Nanobody design against a DUF86 domain-containing protein from Anaerolineae

Target sequence: MRSEAQYLIDMVEAADAVARFLDGIERDAFLQDELRQSAVIQKIGVIGEAAGKISPELRGRYPDVSWSKIVGMRNLLVHGYFSIKETIVWTTATQSVPQLRTRISKILVQEFGIKL

Starting nanobody, numbered sequentially rather than by an antibody scheme: QVKLQQSGGGLVQPGGSLRLSCAASESISGIYIMGWYRQAPGNQRELVATILSAGDTSYADSVKGRFTISRDNAKNTVYLQMNNLEPGDTAVYYCNLLRVWFLFDLAEYWGQGTQVTVSS

Modelled complex:
């Protein structure tokens, strides 16, 4: 049985994987790289899946995190904003995911005393 | 709710220039993507150019080197400078704002559309 701490760790590790996948990659190259796009989207999905497993009680203590939007991002990419999907993925991966990583790391320290 | 007010279209001869403007009703802060789309009769709407909150720009292949997207933050306005216009550029042009609020909260807004006609 996986703990809440481990689900938060899973989010941080997936965010770190996104950062590694994009290390040294310029935006124009990313927009032409279907394989890398798929890998980044997969990690965004991992983040959403782990976020969905966090208890309503813990999520309620951190309402500044848009938990439901994080859970739904993979599906939103499939069903909305289709014409600029790659740009949305780039913006999410380079700006939103690092901010989420920072916030989740602070939650880990505050709730479980875990420093990553 | 953000409103996008477009201006600057019209009729122009091939080789001519136009500048389209898209003014937001309020200051746009945070993470966002602004862009220009166009739709010719009988065609699907297509992306023309984007500008990210970080300043990065991108362009459709059909307009690279001829069109420039830019931003004036003091006026909450995004511009599309269109040079060396061709009859194939004839379309209704739409401004778009996609706000990427903190932690994946997306909101999308569209301008009213501006006709650009390149005489042929």

All structures and outcomes described here come from computational prediction, not measurement.

The first candidate combines Ser53→Asp and Thr57→Ala in CDR2 with Val100→Leu in CDR3, and it underperforms the starting design, the initial reference, by a wide margin in silico. In the reference, Ser53 has no stable contact, Thr57 hydrogen-bonds through its backbone to target Arg27, and Val100 grazes target Thr91 and Ser96. The candidate cannot be placed reliably, and these modest contacts do not explain why.

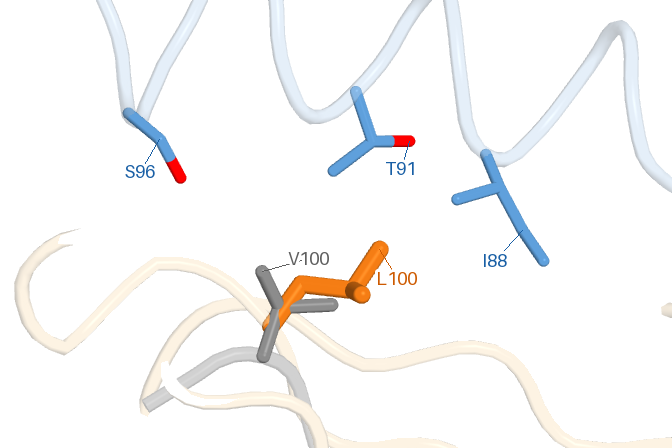
Val100→Leu near target Ile88, Thr91 and Ser96, with the old side chain gray, the new one orange and target residues blue. Here and below, any dashes link polar atoms that lie close in one sampled model; the description keeps to bonds found in a majority of the models.

Leu103→Val, in CDR3, underperforms in silico. The leucine rests against Val65 and Leu100 of the target, and with valine the model finds no dependable arrangement. The shorter side chain may not reach this nonpolar patch.

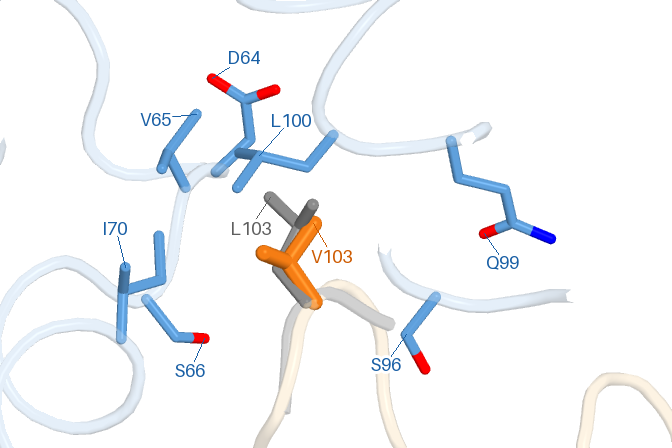
Leu103→Val near target Val65, Ile70 and Leu100.

A candidate with Leu98→Ile, Phe104→Asp and Leu106→Asn, all in CDR3, underperforms heavily in silico. In the reference, Leu98 touches target Tyr81 and Ile88, Leu106 touches target Met73, Leu76 and Tyr81, and Phe104 sits among target residues including Ile70, Met73, Val97 and Leu100. No trustworthy pose remains. Polar groups on such greasy surfaces are a likely cost, although the substitutions cannot be separated.

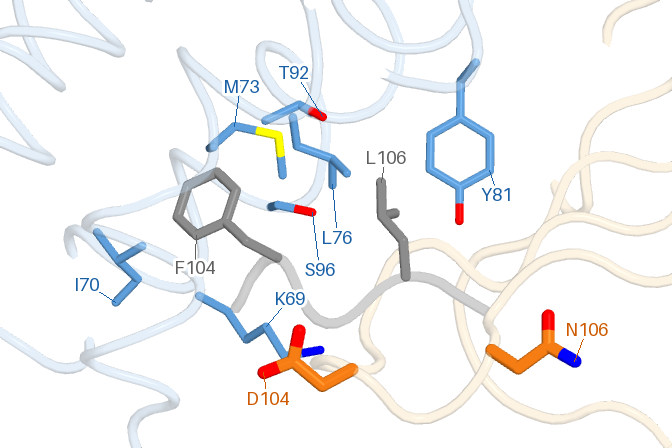
Phe104→Asp and Leu106→Asn, overlaid on the earlier pose, near target Ile70, Met73, Leu76 and Tyr81.

Met34→Asn in CDR1, Leu52→Asn in CDR2 and Asp105→Val in CDR3 together outperform the reference in silico, and all three are carried forward. Position 34 makes no lasting contact either way. Leu52 only brushes the target, whereas Asn52 hydrogen-bonds to its Thr91. Position 105 trades a salt bridge with target Lys69 for packing against target Tyr81.

The pose also shifts. The binder's Ile31, Leu47 and Thr50 gain contacts with target Ser96, Ser83 and Ile84, respectively, while its Leu98 leaves target Ile88. In this new reference, Phe102 occupies much of the hydrophobic site that Phe104 held, Phe104 lies by target Lys69, Gly72 and Met73, and Leu103 faces target Ile44, Leu76, Val89 and Thr92. The gain may come from this rearrangement, and no single substitution can be credited.

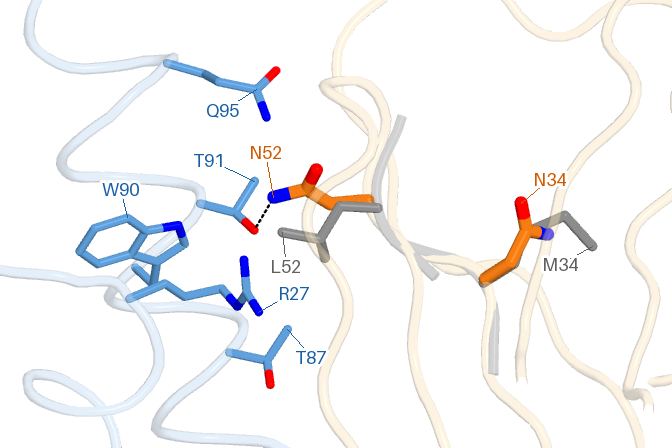
Leu52→Asn and Met34→Asn, with target Thr87, Trp90 and Thr91.

With Glu108→Ile in CDR3, the design underperforms badly in silico. The glutamate lies against target Tyr81 and hydrogen-bonds to it. Isoleucine cannot make that side-chain bond, which may be why the complex becomes uncertain.

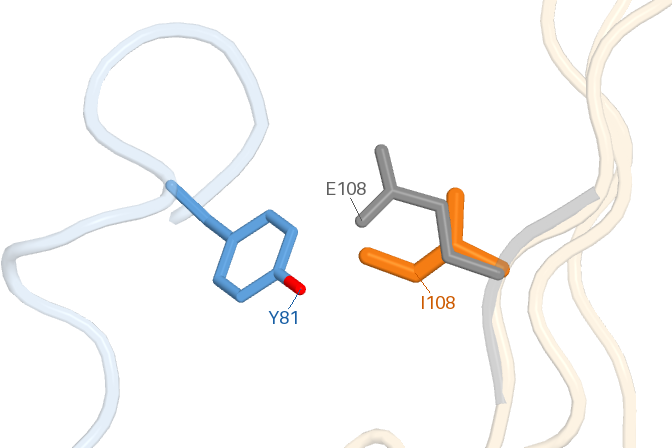
Glu108→Ile, overlaid on the earlier pose, beside target Tyr81.

Asp56→Gln in CDR2 underperforms the reference in silico. Both residues pack against and hydrogen-bond to target Trp90, but glutamine loses the contact with target Arg27. A negative charge probably suits the neighborhood of that arginine better than a neutral amide does.

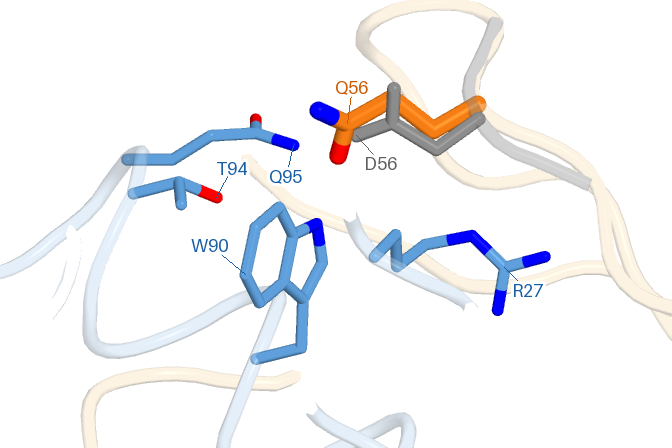
Asp56→Gln with target Arg27 and Trp90.

The candidate carrying Ser53→Pro in CDR2 underperforms sharply in silico. In the shifted pose, Ser53 hydrogen-bonds to target Gln95. Proline has no donor and restricts the backbone, and either could account for the lack of a credible pose.

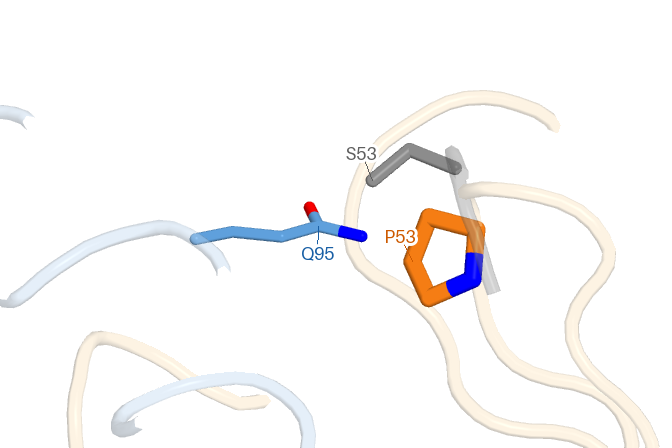
Ser53→Pro near target Gln95.

Combining Asp56→Gln with the CDR3 substitutions Phe102→His and Leu103→Lys gives a candidate that greatly underperforms in silico. The reference's Phe102 contacts target Met73, Thr92, Ser96, Val97 and Leu100, with backbone hydrogen bonds to Thr92 and Ser96, and Leu103 fills the adjoining nonpolar patch. The candidate has no reliable placement. Gln56 costs less on its own, which suggests that polarity or charge at 102 and 103 adds to the damage.

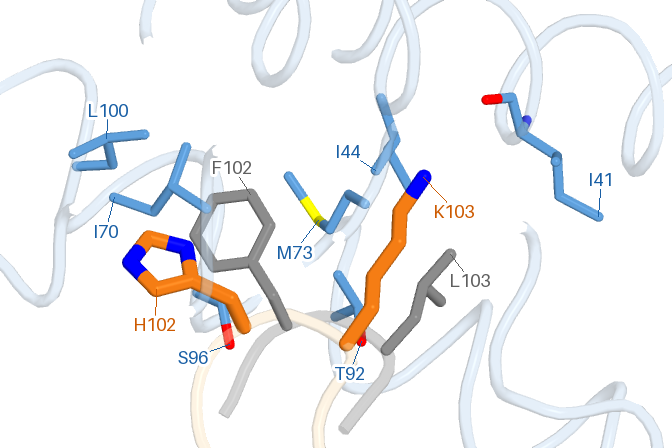
Phe102→His and Leu103→Lys, overlaid on the earlier pose, near target Ile44, Met73, Thr92 and Leu100.

Glu108→Tyr underperforms by a large margin in silico. A tyrosine could in principle stack on or hydrogen-bond to target Tyr81, yet the pose is unresolved. Bulk and a hydroxyl apparently do not replace the carboxylate.

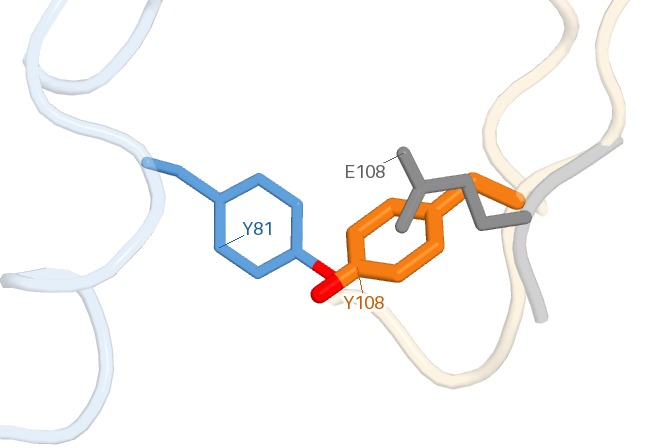
Glu108→Tyr, overlaid on the earlier pose, beside target Tyr81.

Ile33→Leu in CDR1, joined by Phe102→Val and Phe104→Gly, underperforms severely in silico. Ile33 normally lies on target Thr87, Ile88 and Thr91, while the phenylalanines flank target Met73. The model cannot settle on a complex, plausibly because so much hydrophobic volume is gone, though the change of branching at 33 may also matter.

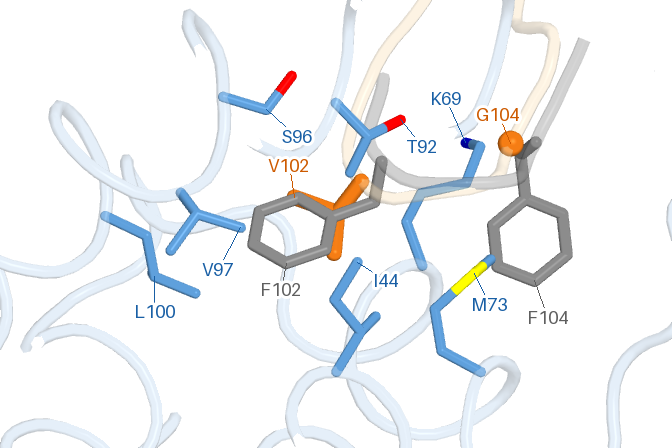
Phe102→Val and Phe104→Gly near target Lys69, Met73, Val97 and Leu100.

In silico, Ile33→Gly with Phe102→Leu and Phe104→Leu also underperforms by far, again without a dependable pose. The leucines keep CDR3 hydrophobic but lack the flat rings, and glycine removes the side chain that covers target Ile88. Which loss dominates is unknown.

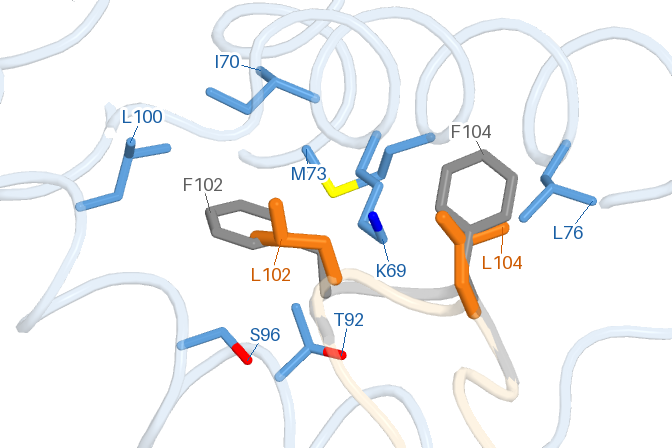
Phe102→Leu and Phe104→Leu near target Lys69, Met73 and Leu100.

Ile31→Pro in CDR1 strongly underperforms in silico. Isoleucine touches target Gln95 and Ser96, and proline keeps only Gln95. Elsewhere, framework Leu47 loses target Ser83 and the binder's Trp101 gains target Ser66. These changes seem small for the penalty, so a strained CDR1 backbone may contribute.

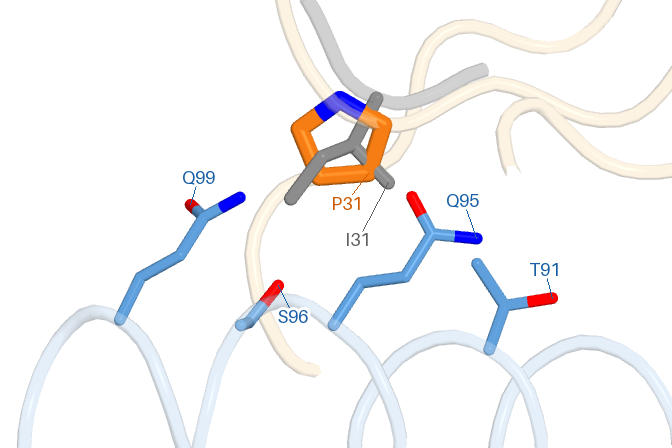
Ile31→Pro with target Gln95 and Ser96.

The CDR3 combination Leu98→Trp, Trp101→Gln and Glu108→Ile underperforms the reference heavily in silico. Trp98 keeps the leucine's contacts with target Tyr81 and Ile84. Gln101 retains target Lys69 and hydrogen-bonds to Ser66, but gives up the tryptophan's contacts with Ser96 and Gln99. Ile108 disengages from the target. The binder's Thr50 also loses target Ile84, and its Phe102 loses target Val97 and the backbone bond to Ser96. Since Ile108 is very costly alone, the other substitutions cannot be judged.

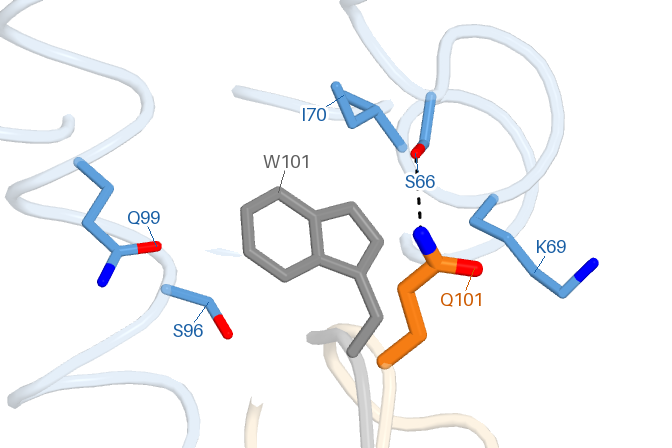
Trp101→Gln near target Ser66, Lys69, Ser96 and Gln99.

With Leu103→Gly, the candidate underperforms in silico. Packing against target Ile44, Leu76, Val89 and Thr92 disappears, and the backbone hydrogen bond to Thr92 passes from the binder's Phe102 to Gly103. The loop still docks, but the vacated hydrophobic space probably explains the loss.

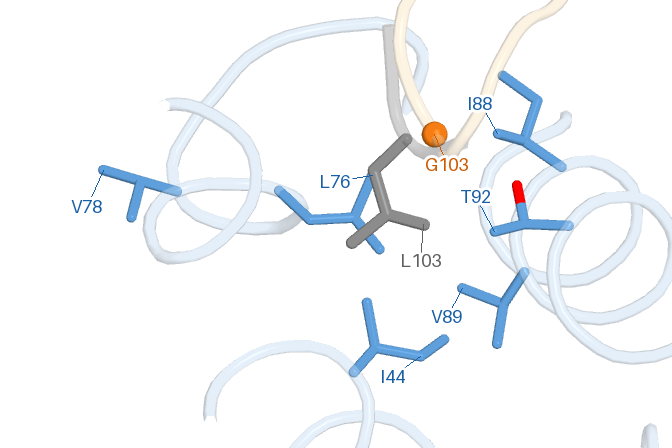
Leu103→Gly near target Ile44, Leu76, Val89 and Thr92.

Glu108→Gln underperforms by a wide margin in silico. Although nearly identical in shape, glutamine only skims target Tyr81 and loses the hydrogen bond, and the binder's Trp101 parts from target Ser96. Taken with the isoleucine and tyrosine results, this points to the carboxylate itself, a stronger hydrogen-bond acceptor than an amide.

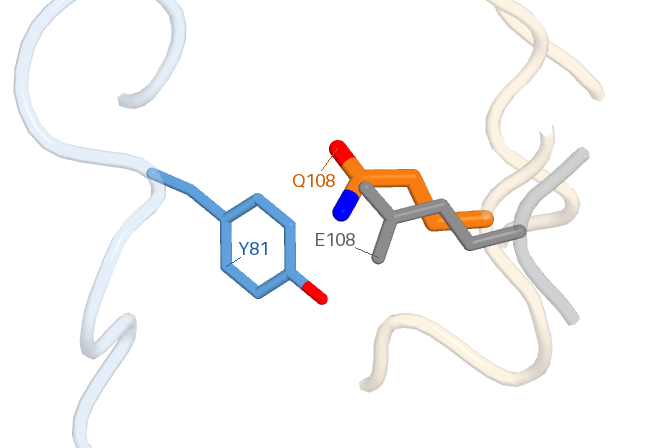
Glu108→Gln beside target Tyr81.

Ser53→Asn outperforms the reference in silico and takes its place. Both side chains hydrogen-bond to target Gln95, so the contacts alone do not explain the gain. The longer amide, able to donate and accept, may meet the glutamine with better geometry.

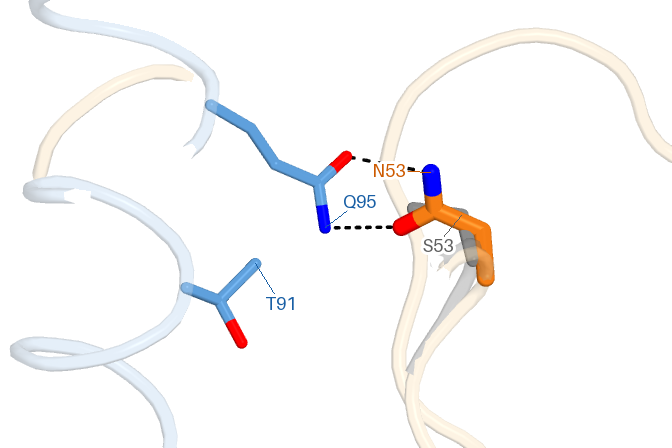
Ser53→Asn with target Thr91 and Gln95.

The candidate with Phe104→Lys outperforms in silico and becomes the reference. Lysine keeps the contact with target Lys69 but drops Gly72 and Met73, and the binder's Phe102 also loses Met73. Fewer contacts and adjacent positive charges offer no obvious reason for a gain. One possibility is that position 104 is fairly exposed in the shifted pose, and that removing its ring lets Phe102 seat better.

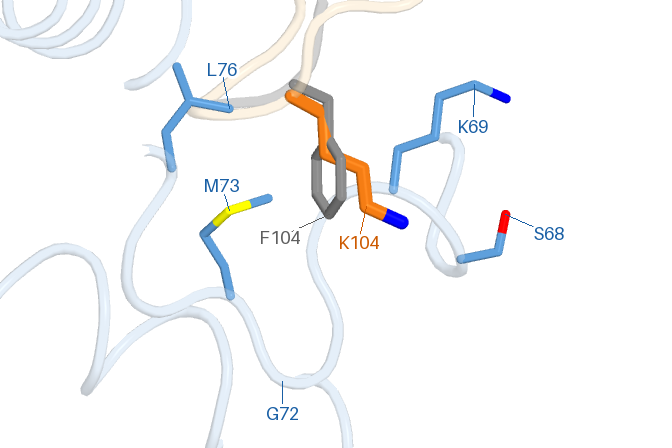
Phe104→Lys near target Lys69, Gly72 and Met73.

Phe102→Ser underperforms drastically in silico and leaves no convincing pose. In the current reference, this phenylalanine is surrounded by target Ile44, Ile47, Ile70, Thr92, Ser96, Val97 and Leu100. Serine could keep the backbone hydrogen bonds but cannot fill that pocket, which supports reading the ring as the main anchor.

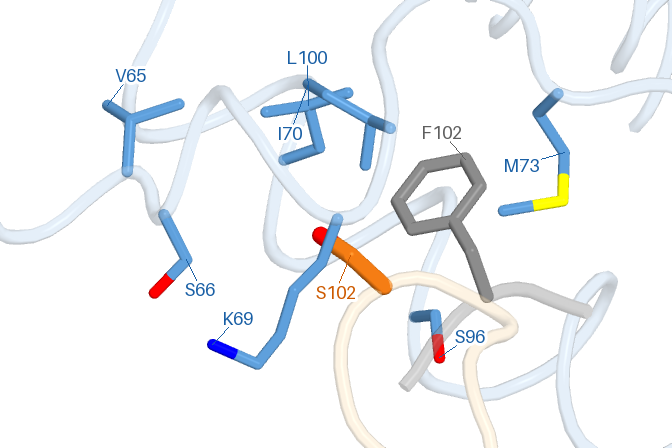
Phe102→Ser, overlaid on the earlier pose, near target Ile70, Ser96 and Leu100.

In silico, Val105→Phe greatly underperforms the reference. Valine sits against target Tyr81, whereas phenylalanine contacts target Leu76 and Ile88 instead. The new partners are hydrophobic, so the loss may reflect crowding or the missing Tyr81 contact.

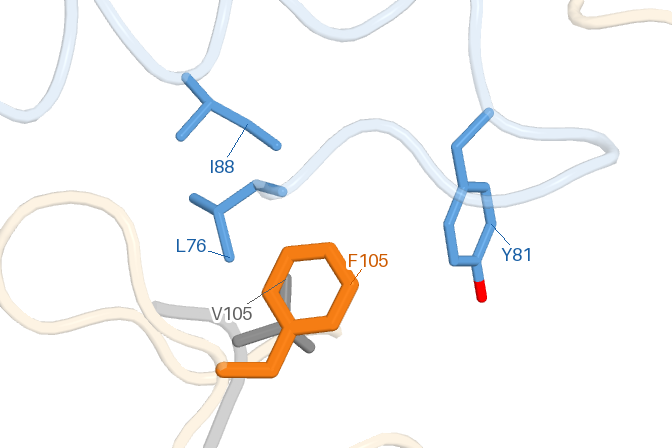
Val105→Phe with target Leu76, Tyr81 and Ile88.

The best design overall carries Met34→Asn, Leu52→Asn, Ser53→Asn, Phe104→Lys and Asp105→Val. It far outperforms the start in silico, and its interface is predicted with confidence.

Final sequence: QVKLQQSGGGLVQPGGSLRLSCAASESISGIYINGWYRQAPGNQRELVATINNAGDTSYADSVKGRFTISRDNAKNTVYLQMNNLEPGDTAVYYCNLLRVWFLKVLAEYWGQGTQVTVSS

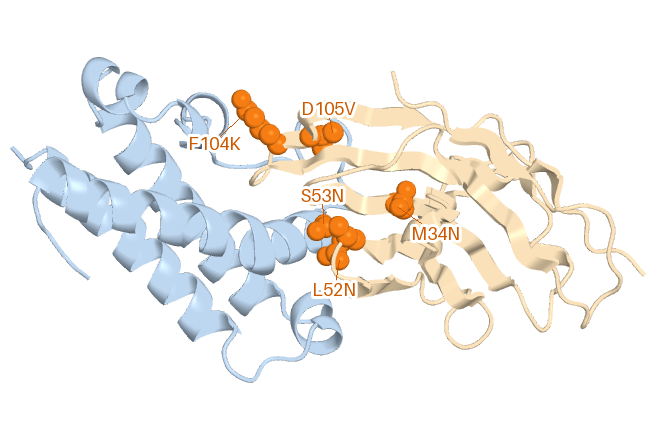
The final complex, with the target pale blue, the binder pale orange and the side chains that differ from the start as orange spheres.

For this target, the predictions favor a hydrophobic CDR3 tip: phenylalanine at binder position 102 in the pocket lined by target Ile44, Ile47, Ile70, Val97 and Leu100, and leucine at 103 against target Ile44, Met73, Val89 and Thr92. Position 104 does better with lysine than phenylalanine in this pose. Around target Tyr81, they favor glutamate at 108 and a compact valine at 105, with Leu98 alongside.

In CDR2, the predictions favor polar partners for the target's helical surface: Asn53 for Gln95, Asp56 for Arg27 and Trp90, and Asn52 for Thr91, although Asn52 is tested only in combination. Ile31 does better than proline beside target Gln95 and Ser96. Binder Ile33 and Trp101 also contribute packing, but neither is varied alone. The changes to avoid, on this computed evidence, are shrinking 102 or 103, removing the carboxylate at 56 or 108, placing proline at 31 or 53, and putting a bulky ring at 105.